Engineer: The target is the bacterial transcription elongation factor GreB, from Pseudomonadota: MGRYRAPRPKGTPLITAAGEARLRAELDRLWRQERPVVALAVQDAAKNGDRSENGDYIYGKKRLREIDSRVRFISKRLEVLQVVREPPTDRTRIFFGATVEVEDQHAVSRTIRILGPDEFESSRGEVSIDAPIARALLGKSVGDCVNLESPGGLRELEVLAVSYLPTTPDTQAEKTPDETKPGED

The starting design is a 64-residue minibinder: QSFYLSEEQKLALKEYLNNSKQLAERFIEKLKESGDPEEKKEIIEKFYQRQERLFQKLKRFLNQ

Predicted complex (target, then binder):
């Protein structure tokens, strides 16, 4: 009996230049680096007799299927993805690439960056443009309010700031405002 | 010629000015719609806090 796998929902075809580069690097690593090694390991494991009980063979075949599925997915996405290289003309409104600060009804603030579904990382404060919070915020400006349903109930969010400036790298976030050493002058 | 702003710094200043203007416009709208003196005090206090927040973000960026 074959396994059925539901198709993935279509994601908005927008991505940053950095996000595209990461996808292409993942594609190259999987196809040109990892897959050949795994394929050889599977071939070598197949020489060792009963394939159904050979752990190296079973694991290797599973990994090959995972690689092929991911490569196919990335390749299909890259065919339709549009790379957004510049901020919008109207930087006062929330569009793709915006860094947005919001405040809820409890005076709790949060900063998010709206990026593509193929690139965002929640650990960096990024959300997909397809996420409910991003959809509610698109087109809004400082001072606008939106309502968002969440598991904790209705949230009322006010837009505090919109920016398209580059963010500071994590290592630079540890530096003081006087980042040159006093003795260097 | 002893002081120049980078292109990023010029953009940050423009974004600050635009965001501050938008915030002021929304502030005026909220005051016009309010009739309650206590509500007006809260609107005014919040406006100052939000303007200060925008300015501090600009300051941190320019001091990098």
């Amino acid at each position: 009996m074959g396994r059925y796998r539901a198709p993935r929902p279509k994601g908005t075809p927008l991505i940053t230049a950095a996000g595209e580069a990461r996808l292409r690097a993942e594609l190259d690593r999987l196809w040109r680096q990892e897959r050949p090694v795994v394929a050889l390991a599977v071939q070598d494991a197949a020489k060792n007799g009963d394939r159904s009980e050979n752990g190296d063979y079973i694991y290797g075949k599973k990994r090959l299927r995972e690689i092929d599925s991911r490569v196919r997915f990335i390749s299909k996405r890259l065919e339709v993805l549009q790379v957004v290289r510049e901020p919008p003309t109207d930087r006062t409104r929330i569009f793709f690439g915006a860094t947005v600060e919001v405040e809820d009804q409890h005076a709790v603030s949060r900063t998010i960056r709206i990026l593509g579904p193929d690139e965002f990382e929640s650990s960096r404060g990024e959300v997909s443009i397809d996420a409910p919070i991003a959809r509610a915020l698109l087109g809004k400006s400082v001072g606008d309010c939106v309502n968002l349903e969440s598991p904790g109930g209705l949230r009322e969010l006010e837009v505090l700031a919109v920016s398209y400036l580059p963010t500071t790298p994590d290592t630079q976030a540890e530096k003081t405002p006087d980042e040159t050493k006093p003795g260097e002058d | 010629q002893s002081f120049y702003l980078s292109e990023e710094q010029k953009l940050a200043l423009k974004e600050y000015l635009n965001n501050s203007k938008q915030l002021a416009e929304r502030f005026i709208e909220k005051l016009k719609e309010s009739g309650d003196p206590e509500e007006k005090k809260e609107i005014i206090e919040k406006f100052y806090q939000r303007q200060e927040r925008l300015f501090q973000k600009l300051k941190r960026f320019l001091n990098q």

Where do they meet?

Analyst: Every structure and binding outcome here is a computational prediction, with nothing measured. Two binder helices lie across GreB's strands and neighbouring loops. Helix 1 meets target R91, T92, V142, G143 and V162 through L165. Helix 2 faces target L160, A161 and the acidic E101, E103 and E158. In what follows, positions up to 64 are the binder's and higher ones are GreB's.

Engineer: Q22, in helix 1, rests against target V142. My claim is that Q22L gives a better predicted binder than the start. Agree or disagree?

Analyst: Agree, it is predicted to bind better and becomes the current lead. L22 lies against target T92. Leucine probably suits this spot because it is easier to shield from water than a polar amide.

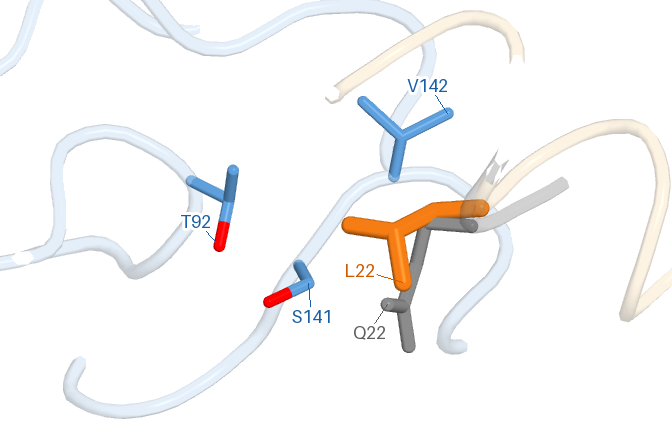
Q22L near target T92, S141 and V142, with the old side chain gray, the new one orange and target residues blue. These views use one predicted model apiece and draw its polar contacts as dashes; the discussion ignores those that don't recur across predictions.

Engineer: N18 touches target T92, and L23 touches V142. How would binding shift if the binder took on N18S and L23R?

Analyst: It is predicted to strengthen, and both carry forward. S18 only grazes T92, while R23 keeps V142 and adds a hydrogen bond to the L160 backbone. The binder shifts, bringing L11 against L165, N19 against A161 and L22 from T92 to V142, while E15 loses its packing against R91 and L165. Arginine may help by combining a nonpolar stem with a hydrogen-bonding tip, though neither substitution is tested alone.

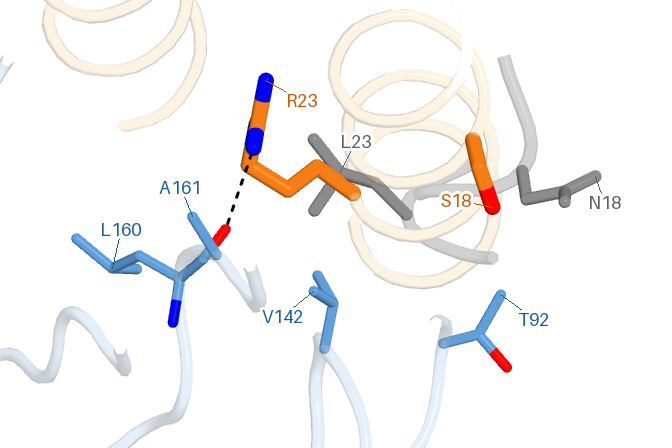
L23R and N18S with target T92, V142, L160 and A161.

Engineer: E15 forms a salt bridge with target R91 and hydrogen bonds to S163 and the Y164 backbone. N19 touches V142 and A161 and bonds to the V162 backbone. How do E15K and N19Q alter the interaction?

Analyst: The predicted interaction is greatly diminished, with no reliable bound arrangement, so the current lead stays. Lysine probably repels R91, and the longer glutamine may overshoot its backbone partner. Either could be responsible.

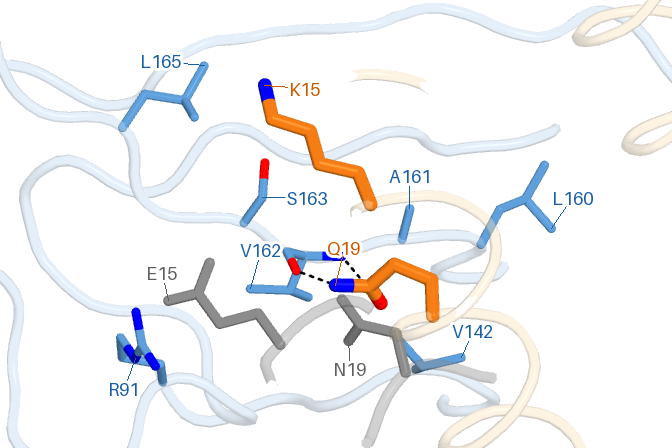
N19Q and E15K with target R91, V142, A161, V162 and S163.

Engineer: E8 brushes target L165, P166 and T167, E15 holds R91, S163 and Y164, and K46 just reaches E103. How would you characterise the impact of E8Q, E15G and K46A on the bound state?

Analyst: The modelled bound state is strongly destabilised, and the design is dropped. The binder's placement becomes uncertain. I suspect E15G, since glycine removes the side chain's polar bonds and tends to loosen helices, but the others may contribute.

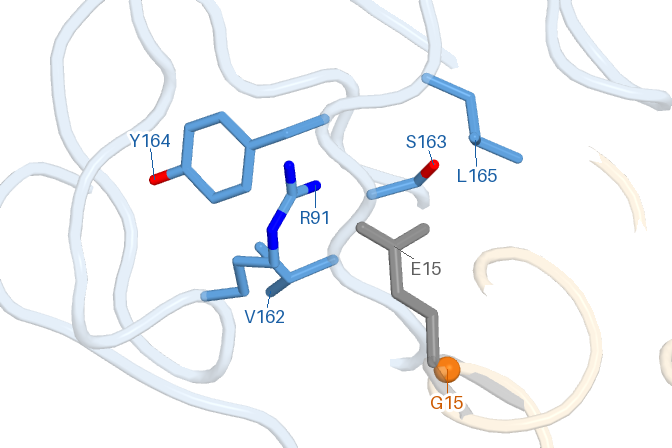
E15G overlaid on the earlier design's pose, with target R91 and V162 through L165.

Engineer: E8 again only skims target L165 through T167, while E29 and F47 have no lasting target contact. I claim E8D, E29Q and F47H together beat the current lead. Agree or disagree?

Analyst: Agree, predicted binding improves, and all three are kept. D8 settles against P166, while Q29 and H47 stay out of the interface. The shorter acid may fit this loop better, although indirect effects from the other two are also possible.

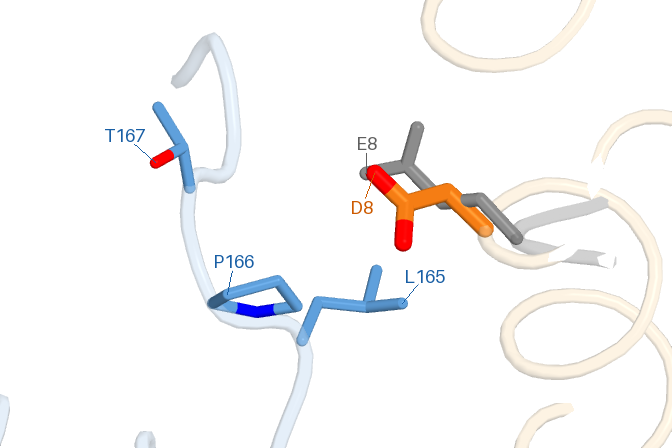
E8D with target L165, P166 and T167.

Engineer: L11 sits against target R91 and L165, F61 also meets L165, and Q64 now has no regular partner. How would binding shift with L11F, F61M and Q64R?

Analyst: It is expected to weaken sharply, so none is kept. F11 retains R91 but loses L165, M61 still meets L165, and R64 grazes T168. An aromatic ring may be too bulky at 11, or methionine may cover L165 less well than phenylalanine.

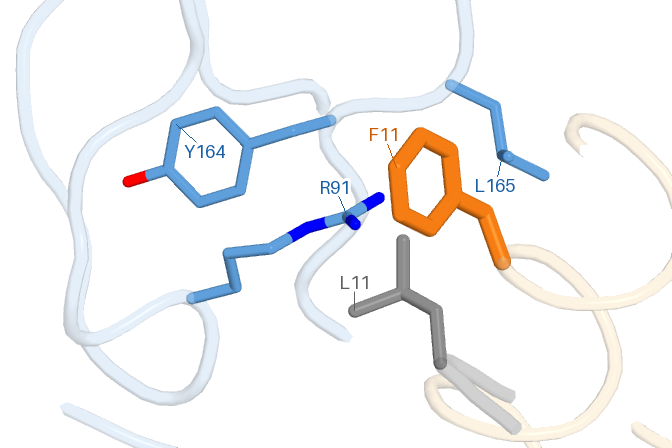
L11F with target R91, Y164 and L165.

Engineer: So L11 still touches target R91 and L165. L54, in helix 2, scarcely reaches E101, L160 and A161. State how L11T and L54F alter the interaction.

Analyst: The computed interaction is enhanced, making this design the current lead. F54 presses against E101, L160 and A161. T11 keeps L165 but gives up R91, and R53 loses a salt bridge to E103. The larger ring plausibly fills space that leucine leaves over the strands, though its effect cannot be separated from that of T11.

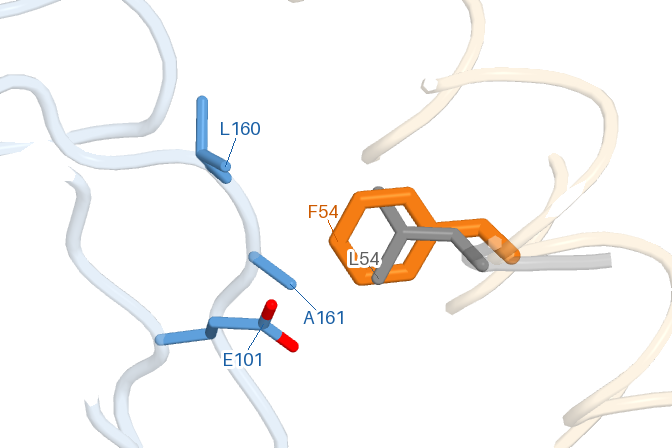
L54F with target E101, L160 and A161.

Engineer: K21 and F27, in helix 1, make no consistent contact with GreB. What is the impact of K21A and F27L on the bound state?

Analyst: It is greatly destabilised in the prediction, so the current lead stands. Neither new residue engages the target, yet the binder shifts. Direct contacts don't explain this. Perhaps F27 supports the packing between the helices.

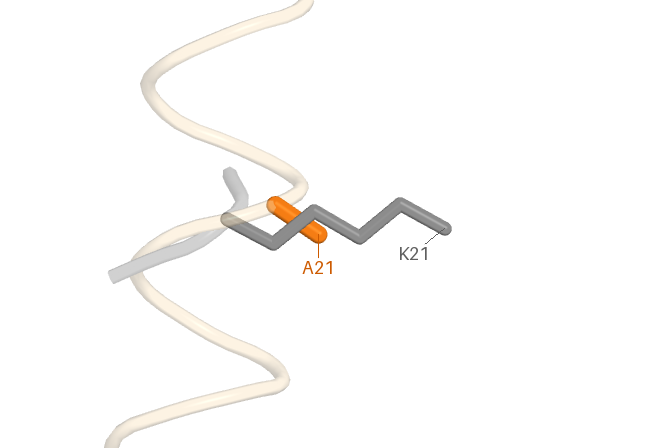
K21A, with no target residue close enough to draw.

Engineer: S34 in a loop, and E42 and K59 in helix 2, are outside the interface. I claim S34A, E42A and K59M improve predicted binding. Agree or disagree?

Analyst: Disagree; it is computed to be about equal, and they are not adopted. The replacements also stay clear of GreB, which probably explains the tolerance.

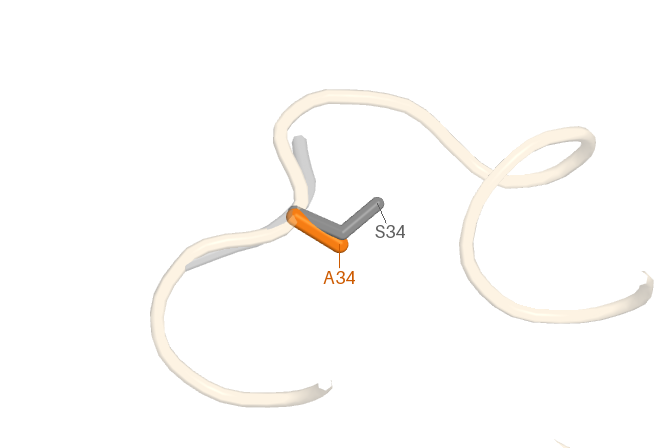
S34A, with no target residue within drawing range.

Engineer: Neither S2, in the opening loop, nor S20, in helix 1, has a steady target partner. How would binding shift with S2F and S20A?

Analyst: It is predicted to weaken greatly, and both are discarded. No dependable pose emerges, and the old contacts offer no explanation. An effect on the binder's own shape is only a guess.

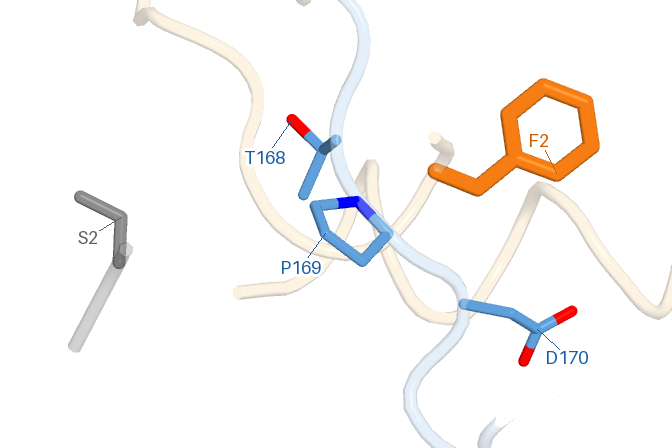
S2F overlaid on the earlier design's pose, with target T168, P169 and D170.

Engineer: E38, in helix 2, doesn't engage the target. How does E38K alter the interaction?

Analyst: It leaves the predicted interaction essentially unaltered, so E38 stays. K38 finds no partner either, suggesting that the reversed charge is too remote to matter.

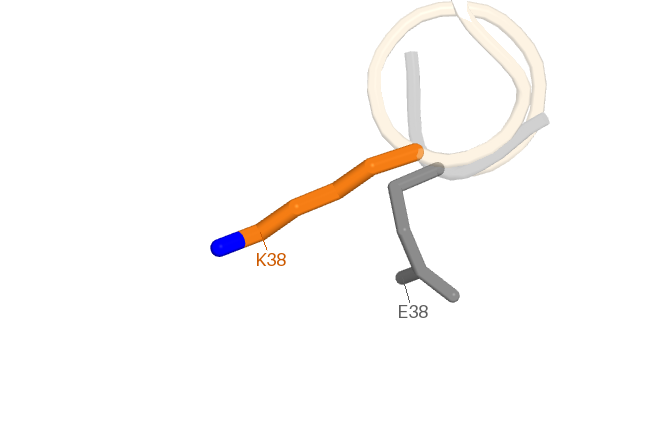
E38K, with no target residue near enough to show.

Engineer: In the current lead, K46 forms a salt bridge with target E103. How would you characterise the impact of K46Y?

Analyst: The modelled bound state is severely destabilised, and K46 stays. The variant cannot be placed reliably. Tyrosine removes a positive charge beside an acidic patch and adds a bulky ring, and either could explain the loss.

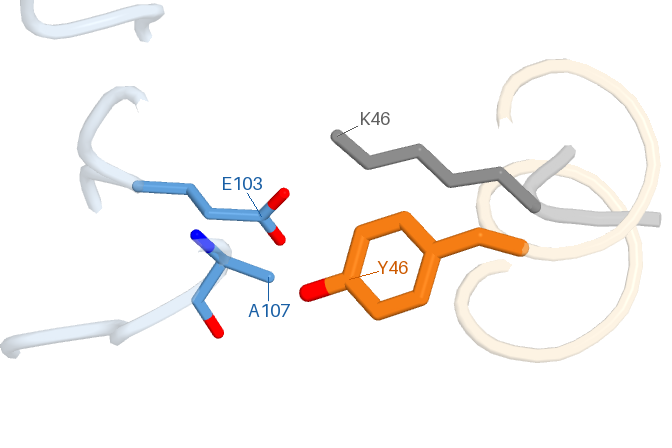
K46Y overlaid on the earlier design's pose, with target E103 and A107.

Engineer: K59 has no regular contact with GreB. I claim K59M alone beats the current lead. Agree or disagree?

Analyst: Disagree; predicted binding is about the same, and the current lead is unchanged. M59 also sits outside the interface, so it presumably has no target surface to cover.

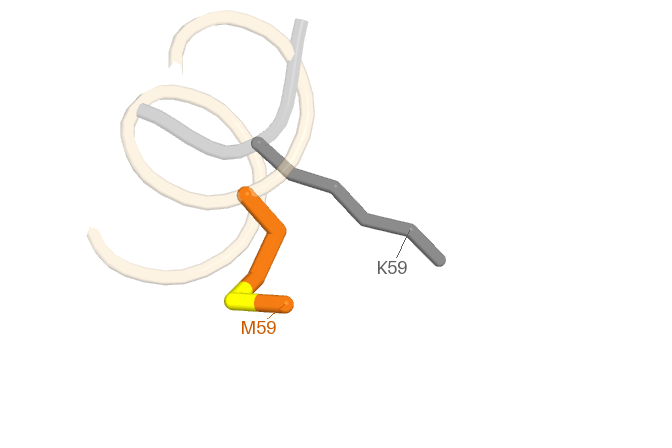
K59M, with no target residue close enough to draw.

Engineer: E15 bonds with target R91, S163 and Y164, while R53 and K57 form salt bridges with E101. How would binding shift with E15W, R53I and K57E?

Analyst: It is expected to weaken drastically, so the design is set aside. No trustworthy pose remains. Tryptophan and isoleucine cannot form the old salt bridges, and E57 probably repels E101, but their shares of the loss are unknown.

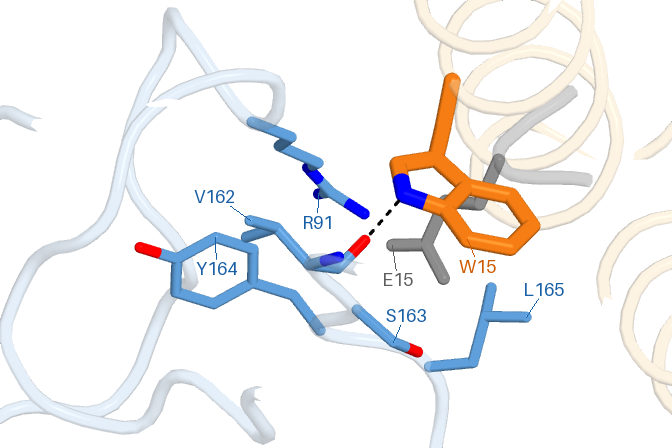
E15W with target R91 and V162 through L165.

Engineer: E38 and K59 both lack target partners. State how E38K and K59M together alter the interaction.

Analyst: They leave the computed interaction much as it is, and neither carries forward. Both new side chains remain outside the interface, consistent with their neutral results separately.

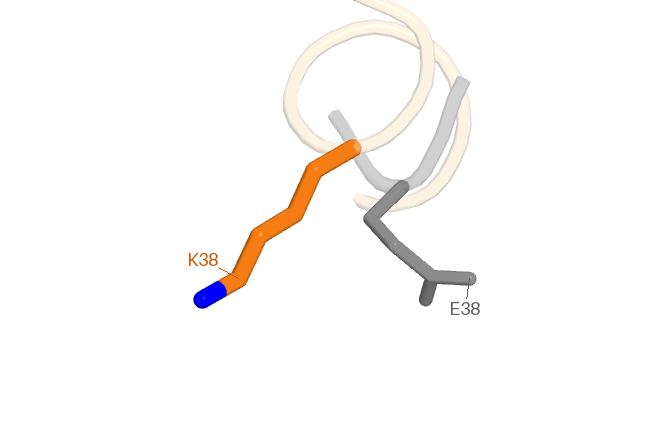
E38K, with no target residue within drawing range.

Engineer: L22 and R23 lie against target V142, and R23 hydrogen bonds to the L160 backbone. What impact do L22M and R23K have on the bound state?

Analyst: It is heavily destabilised in the prediction, so L22 and R23 stay. The variant has no convincing placement, although both substitutions look conservative. Lysine may lack the reach and geometry for that backbone bond, or flexible methionine may fit V142 less snugly.

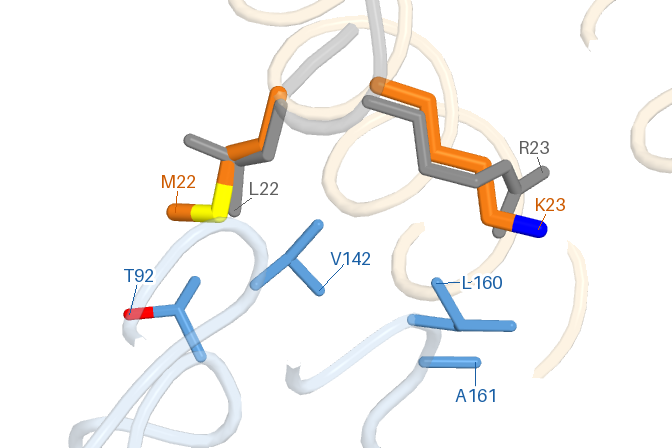
R23K and L22M with target T92, V142, L160 and A161.

Engineer: E42 has no target partner, and R53 pairs with target E101. I claim E42K with R53K makes a better predicted binder. Agree or disagree?

Analyst: Disagree; it is modelled as about equal, and the current lead holds. K42 stays out of contact, while K53 preserves the E101 salt bridge. Positive charge seems to matter more at 53 than the exact side chain.

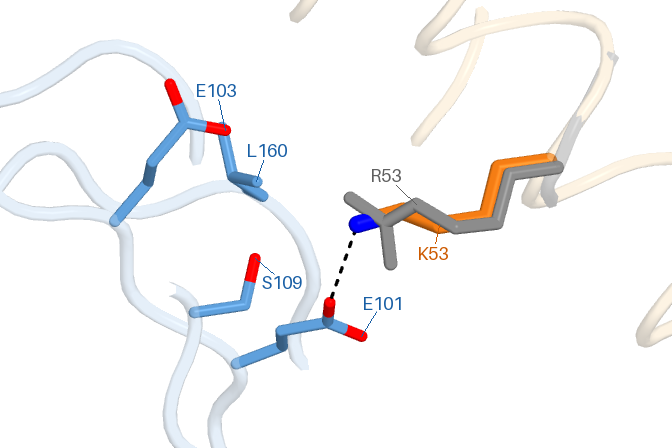
R53K with target E101, E103, S109 and L160.

Engineer: Which design is best overall?

Analyst: The one carrying E8D, L11T, N18S, Q22L, L23R, E29Q, F47H and L54F. It is predicted to bind far better than the start, with a confidently modelled interface. Its sequence is: QSFYLSEDQKTALKEYLSNSKLRAERFIQKLKESGDPEEKKEIIEKHYQRQERFFQKLKRFLNQ

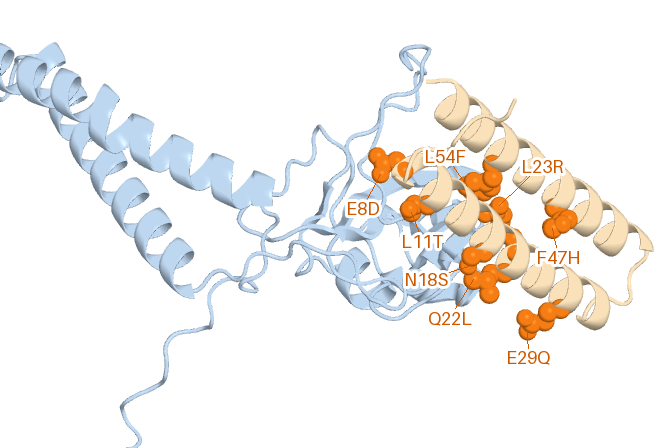
The whole final complex, with the target pale blue, the binder pale orange and side chains that differ from the start as orange spheres.

Engineer: What does this target want from a binder?

Analyst: On helix 1, the predictions favor polar side chains that reach GreB's backbone. Glutamate at 15 bonds to the Y164 backbone and also engages R91 and S163, asparagine at 19 bonds to V162, and arginine at 23 to L160. Beside them, leucine at 22 covers V142, and the compact D8 and T11 both end up against L165.

On helix 2, they favor phenylalanine at 54 over L160 and A161, surrounded by positive charges facing the target's acids. K46 pairs with E103, R50 with E103 and E158, and K57 and either arginine or lysine at 53 with E101. K30 reaches E158 from helix 1, though it and R50 are never varied.

The predictions argue against tyrosine at 46 and, from combined substitutions only, against replacing E15, removing the charges facing E101, pairing L22M with R23K, or disturbing the packing on L165. Positions 34, 38, 42 and 59 tolerate the substitutions tried. Lying outside the interface is no guarantee, however, since K21A with F27L and S2F with S20A both sharply reduce predicted binding.